Nanobody mutations against Acinetobacter thioredoxin

A lone cysteine, separate from the catalytic pair, sits in the last helix of Acinetobacter thioredoxin. With a leucine and a tyrosine from a neighbouring helix, it forms a hydrophobic patch bordered by acidic side chains, and this is the site the nanobody faces.

Target sequence: MSSQILNLSTDSFDQYVSKDSNIVLLDIWAEWCGPCKQLSPILDEVAELYLDEVKVYKVNADQNQDITEKLKVRGLPTLLVMVNGEEKERILGLTSKTRICQVLDQHLEG

Starting nanobody: QVQLVETGGGLVQPGGSLRLSCTASGFTLSDYRTTWYRQAPGKQRELVAVIYRIEDYTNYTDSVRGRFTISRDNTKNMVYLQMNSLKPEDTAVYYCNVGSRGSWGQGTQVTVSS

Predicted structure:
């Protein structure tokens, strides 16, 4: 049973992303985004594979335009790999579990 | 602090095979994402293969895909790297590690030479 991935807002973003020393995978999504819905179960699997190593969160773009402007998000879905609040990688569009895992593994070895 | 020991290296001819073993004491390897890395002389350590904690899902760097297989035996608390069709460029010291929790061991030398 996979856990629900927490949606962050403007009020919680810094707490979970900027102050956390873990690697954070952010999914920027919206209700109207069909590919975002296809990505969601893939992210559930990724969260389980990286339990205690990577934190996976979502940000609704329509409800958090200040966050998407700050991150300069220009399309959905967008996955961001954040380390210590800094963006290290960006994946645009629907992608595979294998690709996400390859990107994450590059940043977990230290 | 976890401790890992790599064994099984050696000298082989091109096209040969070796099986490396990674053992741990004091913890259960299946609770962790386990990795194999290698480091050739004068090069940076590079990721070779990964086995993930829950599904025995695996991943490989492109240069070894189809030739190397990472696997786990939970009853022996061991992770293996089966290396087939070895090439001179596979020559390196091989290390295993456990995600963000392990420390690096001594490694095991693999030399592929005719």
């Amino acid at each position: 049973m996979s856990s629900q991935i927490l949606n962050l807002s403007t009020d919680s973003f810094d707490q979970y992303v900027s102050k956390d020393s873990n690697i954070v995978l952010l999914d920027i999504w919206a209700e109207w985004c069909g590919p975002c819905k296809q990505l969601s179960p893939i992210l559930d699997e990724v969260a389980e594979l990286y339990l205690d190593e990577v934190k996976v969160y979502k940000v609704n773009a329509d409800q958090n335009q200040d966050i998407t402007e700050k991150l300069k998000v220009r399309g959905l879905p967008t996955l961001l790999v954040m380390v210590n609040g800094e963006e290290k990688e960006r994946i645009l569009g629907l992608t595979s579990k294998t690709r996400i895992c390859q990107v994450l593994d590059q940043h977990l070895e230290g | 602090q976890v401790q890992l020991v790599e064994t099984g290296g050696g000298l082989v001819q091109p096209g040969g095979s070796l099986r490396l073993s990674c053992t741990a004491s004091g913890f259960t390897l299946s609770d962790y994402r386990t990795t194999w890395y290698r480091q050739a002389p004068g090069k940076q350590r590079e990721l070779v293969a990964v086995i993930y904690r829950i599904e025995d899902y695996t991943n490989y760097t492109d240069s070894v895909r189809g030739r190397f297989t990472i696997s786990r035996d939970n009853t022996k608390n061991m992770v293996y790297l089966q290396m087939n069709s070895l090439k001179p460029e596979d020559t390196a010291v091989y290390y295993c590690n456990v995600g963000s929790r392990g420390s690096w061991g001594q490694g095991t030398q693999v030399t592929v030479s005719s």

Every structure and outcome here comes from computation, and none from experiment. Numbering is sequential along each chain, with no antibody scheme applied.

At the start, binder R33 in CDR1 forms salt bridges with target E53 and D105 and rests against Y50 and L108. In CDR2, binder Y52 lies on target L49, Y50 and C101, while binder Y57 covers target L49 and K97. CDR3 reaches target E53 through the backbone of binder S100. Each trial mutates the current lead and is compared with it.

Trial 1. Y57F and N59T, both in CDR2, have a strongly positive predicted effect. Binder F57 gives up the tyrosine's hydrogen bond to target T98 but lies against L49, K97, T98 and C101. Binder T59 rests on target Q102, which the asparagine only grazed. A plain aromatic ring may suit this largely nonpolar surface, although the two mutations cannot be credited separately. Both enter the current lead.

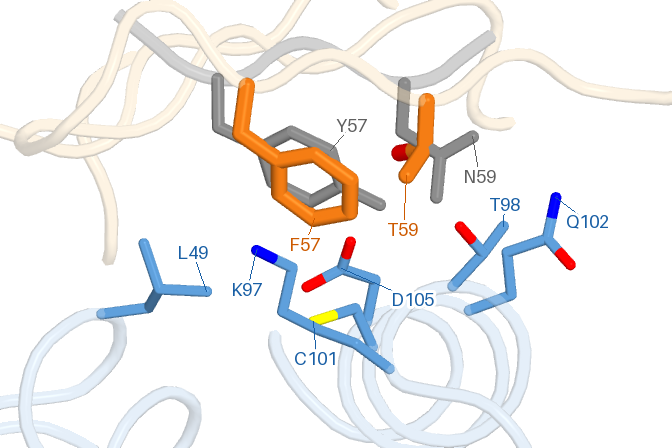
Y57F and N59T near target L49, K97, T98, C101 and Q102, with old side chains gray, new ones orange and target residues blue. Here and below, any dashes link polar atoms that lie close in one sampled model; a bond that most other predictions lack is treated as absent in the text.

Trial 2. R33L in CDR1 with G102R in CDR3 is predicted to be severely damaging. No reliable binding mode emerges. Leucine cannot replace the arginine's salt bridges to target E53 and D105, a plausible cause, but a bulky residue also replaces a glycine that only brushed target G110. Neither mutation is kept.

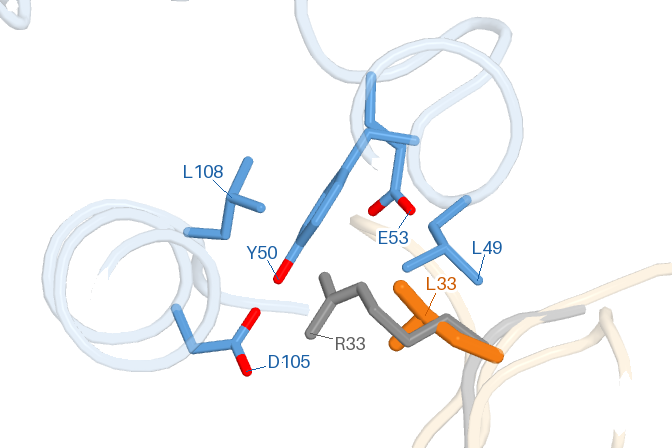
R33L laid onto the earlier design's pose, beside target Y50, E53, D105 and L108.

Trial 3. For I54G in CDR2 and G99N in CDR3, the predicted effect is positive. Binder position 54 loses its contact with target E48, while neighbouring binder R53 gains a salt bridge to E48 and settles against L49. Removing the isoleucine may give the arginine room. Binder N99 only skims target E53, and some binder contacts with target Q102 and G110 fade. The pair is carried forward, with the share of each unresolved.

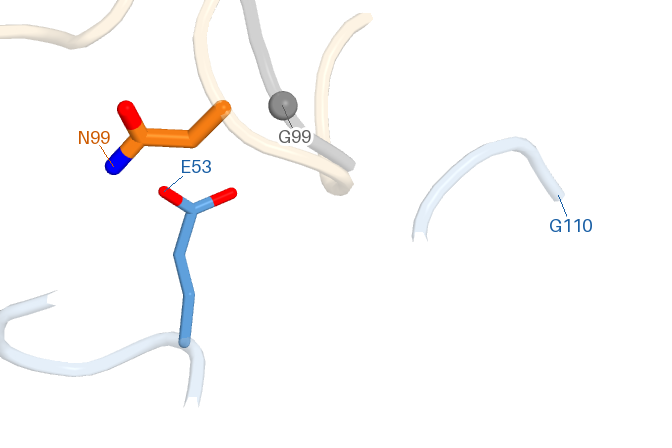
G99N with target E53 and G110.

Trial 4. T59N in CDR2 and N99R in CDR3 are predicted to be tolerated, with essentially no change. Binder R99 makes a salt bridge to target E53, hydrogen-bonds to the L108 backbone and touches L108 and G110, far more than the asparagine did. Binder N59 bonds to the target T98 backbone, while binder Y60 loses its backbone bond to target Q102. The added contacts bring no net gain, and the current lead stays.

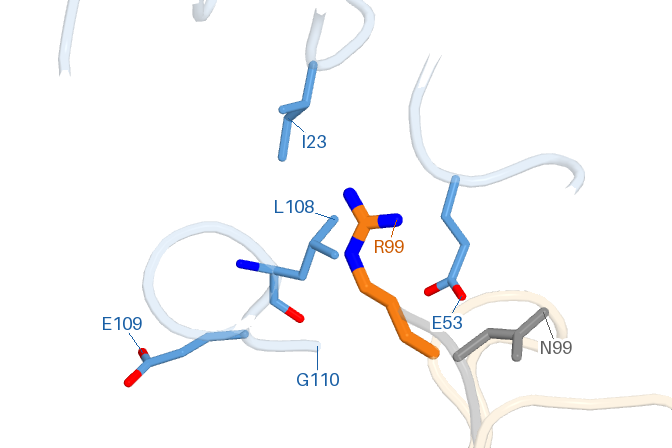
N99R among target E53, L108, E109 and G110.

Trial 5. Combining Y52F in CDR2 with N99R gives a negative predicted effect. Binder F52 still covers target L49, Y50 and C101, but without a hydroxyl it loses the hydrogen bonds to Y50 and D105. Binder R99 now lies along target L108 to G110 with no salt bridge, and binder R53 loosens from target E48 and L49. Since N99R was part of a neutral pair in trial 4, the missing hydroxyl is the likelier cause. The pair is dropped.

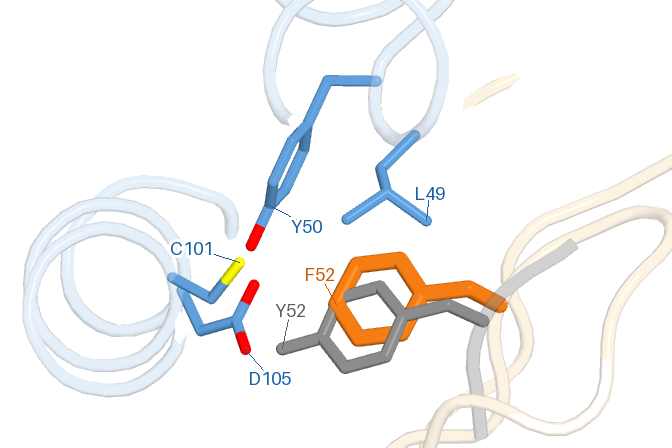
Y52F against target L49, Y50, C101 and D105.

Trial 6. V50N in CDR2 and N99H in CDR3 are predicted to be very damaging. The nanobody adopts a different pose, in which its N50 bonds to the target E109 backbone and its H99 leans on target E53. The valine had only light contact with target D105, so it may matter more for supporting CDR2, but either mutation could be responsible. Both are discarded.

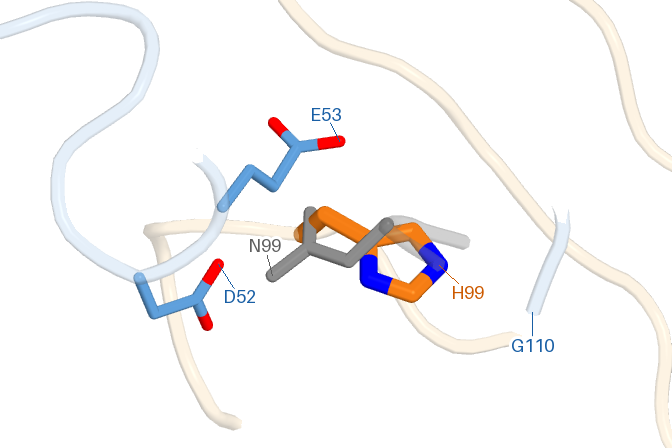
N99H near target D52, E53 and G110.

Trial 7. Y52N alone has a strongly negative predicted effect. The model finds no convincing placement for the nanobody. Asparagine can form hydrogen bonds, but it probably lacks the reach and surface to cover target L49, Y50 and C101 while meeting D105. The tyrosine stays.

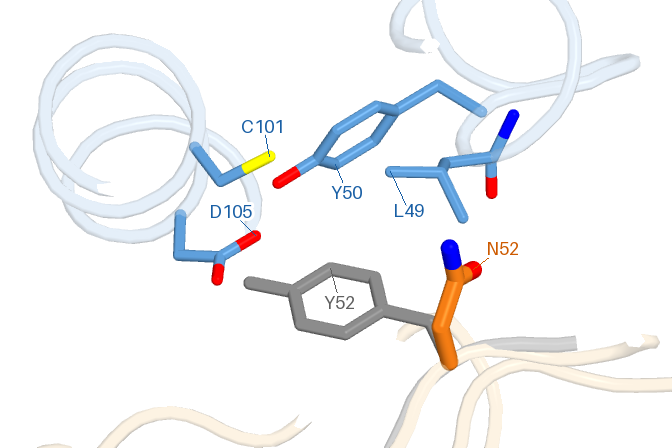
Y52N superposed on the earlier design's pose, with target L49, Y50, C101 and D105.

Trial 8. S100N in CDR3 is predicted to be tolerated, leaving the design about level. The binder's backbone hydrogen bond to target E53 dwindles to a faint contact, while framework W104 comes to rest on target G110. That bond appears dispensable, or its loss is offset. The current lead keeps serine.

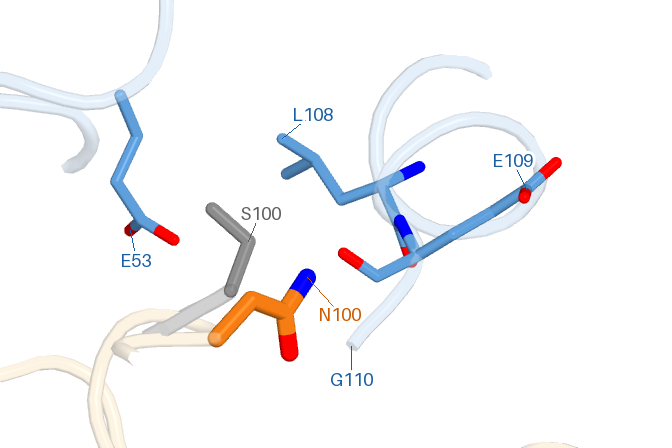
S100N beside target E53, L108, E109 and G110.

Trial 9. With Y52R and T59K in CDR2, the predicted effect is sharply negative. The complex has no dependable pose. A flexible, charged arginine replaces the ring on the target's hydrophobic patch, and lysine replaces a threonine at the fringe of target T98 and Q102. Losing the ring could be enough, given trial 7, though the lysine may contribute. Neither is retained.

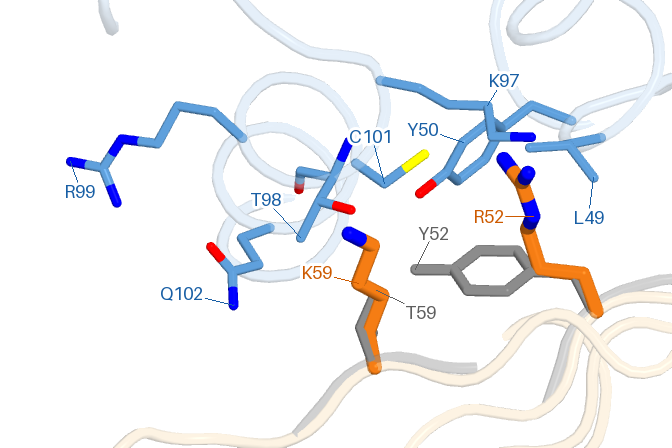
Y52R and T59K overlaid on the earlier design's pose, near target L49, Y50, T98, C101 and Q102.

Trial 10. Y52E in CDR2 plus S100Q in CDR3 is predicted to be highly damaging. No credible arrangement is found. Glutamate would put a negative charge on the hydrophobic patch, close to target D105. It is the stronger suspect, because binder position 100 accepted a similar amide in trial 8. The current lead is unchanged.

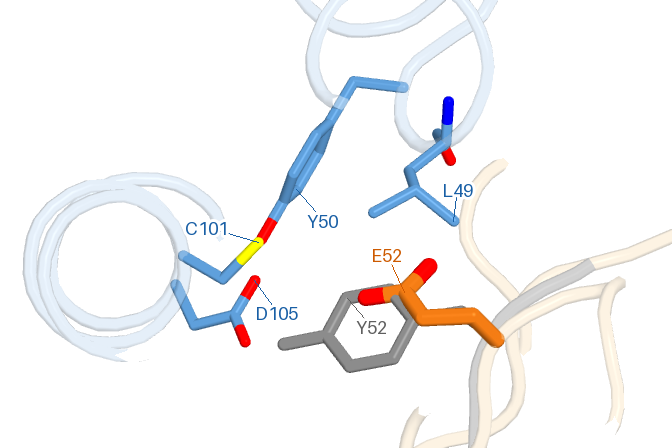
Y52E placed on the earlier design's pose, with target L49, Y50, C101 and D105.

Trial 11. The predicted effect of R33K in CDR1 and F57L in CDR2 is strongly negative. Although both are conservative, the nanobody no longer docks convincingly. Lysine keeps the charge but lacks the broad guanidinium group that spans target E53 and D105. Leucine offers less flat surface to target L49, K97 and C101. Either loss could matter, and both mutations are set aside.

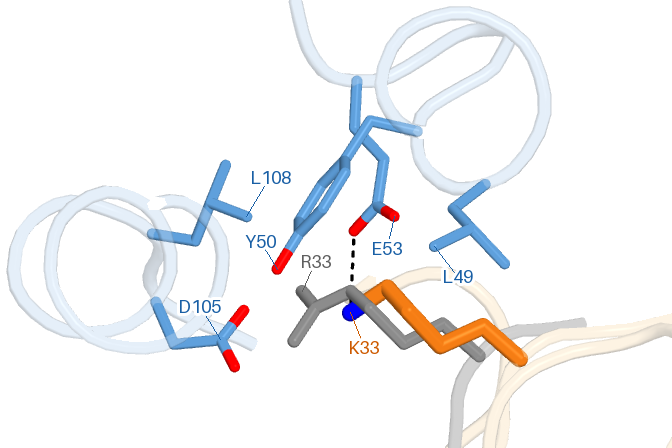
R33K with target Y50, E53, D105 and L108.

Trial 12. V50I and Y52P, both in CDR2, are predicted to be badly damaging. Binder P52 touches only target L49, and binder I50 moves onto L49 and C101 as the pose shifts. Framework Y37 gains a hydrogen bond to target D105, but binder R33 leaves target L108 and binder R53 loses its bond to the target E48 backbone. The nanobody seems to slide toward the space the ring vacates. The pair is not kept.

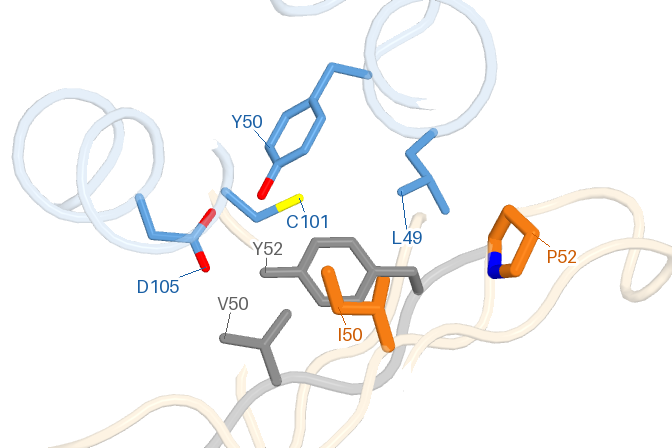
Y52P and V50I facing target L49, Y50, C101 and D105.

Trial 13. Y52T in CDR2 with S100I in CDR3 has a markedly negative predicted effect. The modelled complex is too uncertain to read contacts from. Threonine keeps a hydroxyl, but on a side chain probably too short to reach target D105 across the patch. The isoleucine near target E53 is not assessed separately, and the current lead stands.

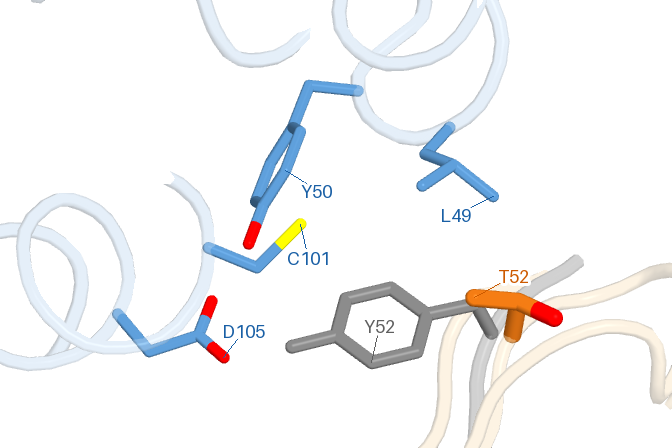
Y52T laid onto the earlier design's pose, next to target L49, Y50, C101 and D105.

Trial 14. R33E in CDR1, paired with S100N, is predicted to be severely damaging. No trustworthy pose results. S100N was tolerated alone, which points to the charge reversal: a binder glutamate would be expected to repel target E53 and D105, where arginine formed salt bridges. R33 stays.

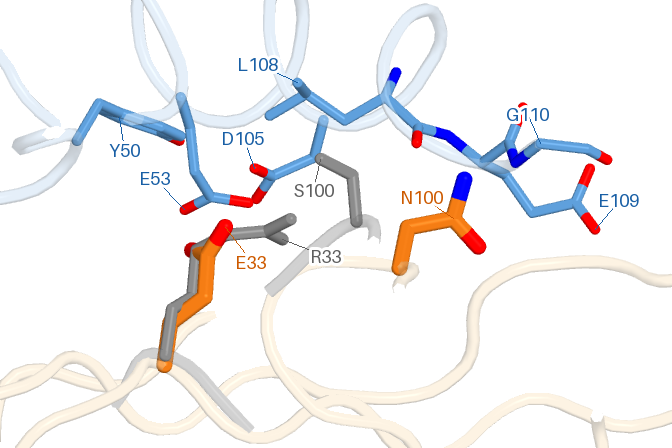
R33E and S100N overlaid on the earlier design's pose, with target Y50, E53, D105 and L108 to G110.

Trial 15. For R33Y in CDR1 and Y52R in CDR2, the predicted effect is heavily negative. The swap keeps an arginine and a tyrosine in the binder, yet no binding mode is well supported. Their placement appears to matter, with the charge between target E53 and D105 and the ring over L49, Y50 and C101. The swap is abandoned.

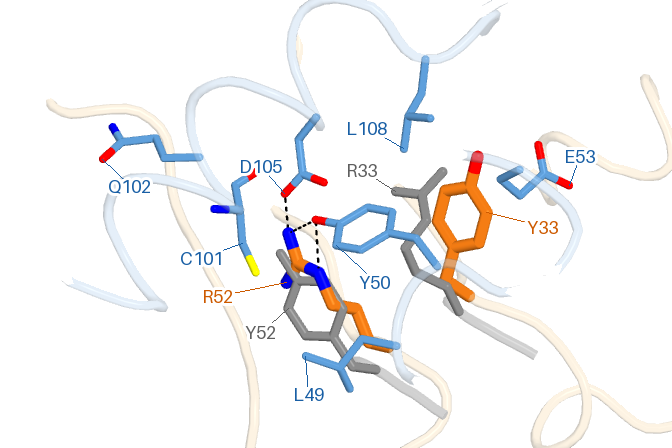
Y52R and R33Y near target L49, Y50, E53, C101, D105 and L108.

Trial 16. Y52S by itself is predicted to be very damaging. The serine hardly reaches target L49, and the pose shifts much as in trial 12, with binder L47 moving from target D105 to C101 and binder R33 leaving target L108. A hydroxyl without the ring seems unable to hold the nanobody in position. Y52 is retained.

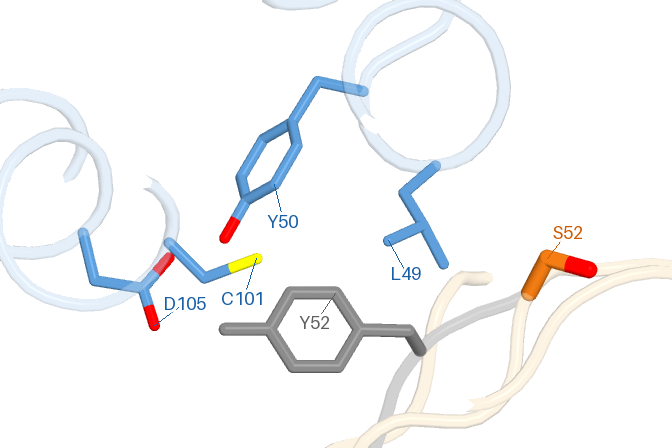
Y52S with target L49, Y50, C101 and D105.

Trial 17. R101L in CDR3 is predicted to be advantageous. Neither side chain makes lasting contact with the target, but nearby binder N99 now hydrogen-bonds to target E53 and the G110 backbone and lies against G110. The benefit is probably indirect, perhaps through the shape of the loop. The mutation joins the current lead.

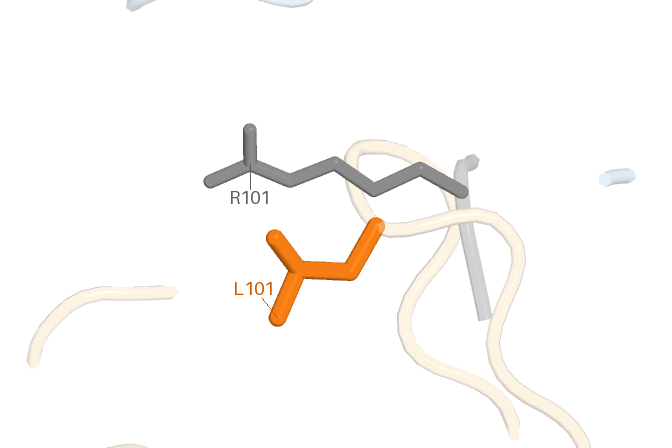
R101L, with no target residue close enough to be drawn.

The best design comes from trial 17 and carries I54G, Y57F, N59T, G99N and R101L. Its predicted binding is far better than that of the start, with moderate confidence in the modelled interface.

Final nanobody: QVQLVETGGGLVQPGGSLRLSCTASGFTLSDYRTTWYRQAPGKQRELVAVIYRGEDFTTYTDSVRGRFTISRDNTKNMVYLQMNSLKPEDTAVYYCNVNSLGSWGQGTQVTVSS

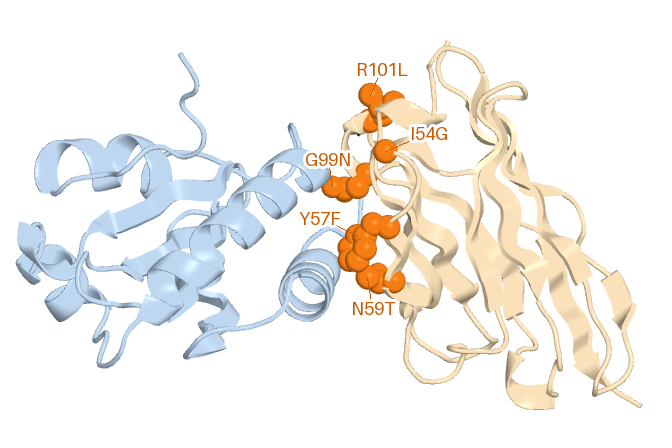
The whole final complex, with the target pale blue, the binder pale orange and side chains that differ from the start as orange spheres.

The predictions favor a binder anchored by Y52, whose ring covers target L49, Y50 and C101 while its hydroxyl bonds to D105. Beside it, they favor R33 bridging target E53 and D105, although position 33 was only ever mutated alongside another residue. Binder F57 extends the nonpolar cover to target K97, and R53 pairs with target E48, in a CDR2 that also carries G54 and T59.

At the target's C-terminal end, the favored design places a polar N99 between target E53 and G110, with leucine at binder position 101. The framework helps too, with R45 pairing with target E109, L47 resting on D105 and W104 meeting G110.

The predictions argue against small, charged or non-aromatic residues at binder position 52, and probably against losing even its hydroxyl. They also disfavor replacing R33, particularly with an acid. Extra contacts at the rim are not enough in themselves, and count for little if this central pair is disturbed.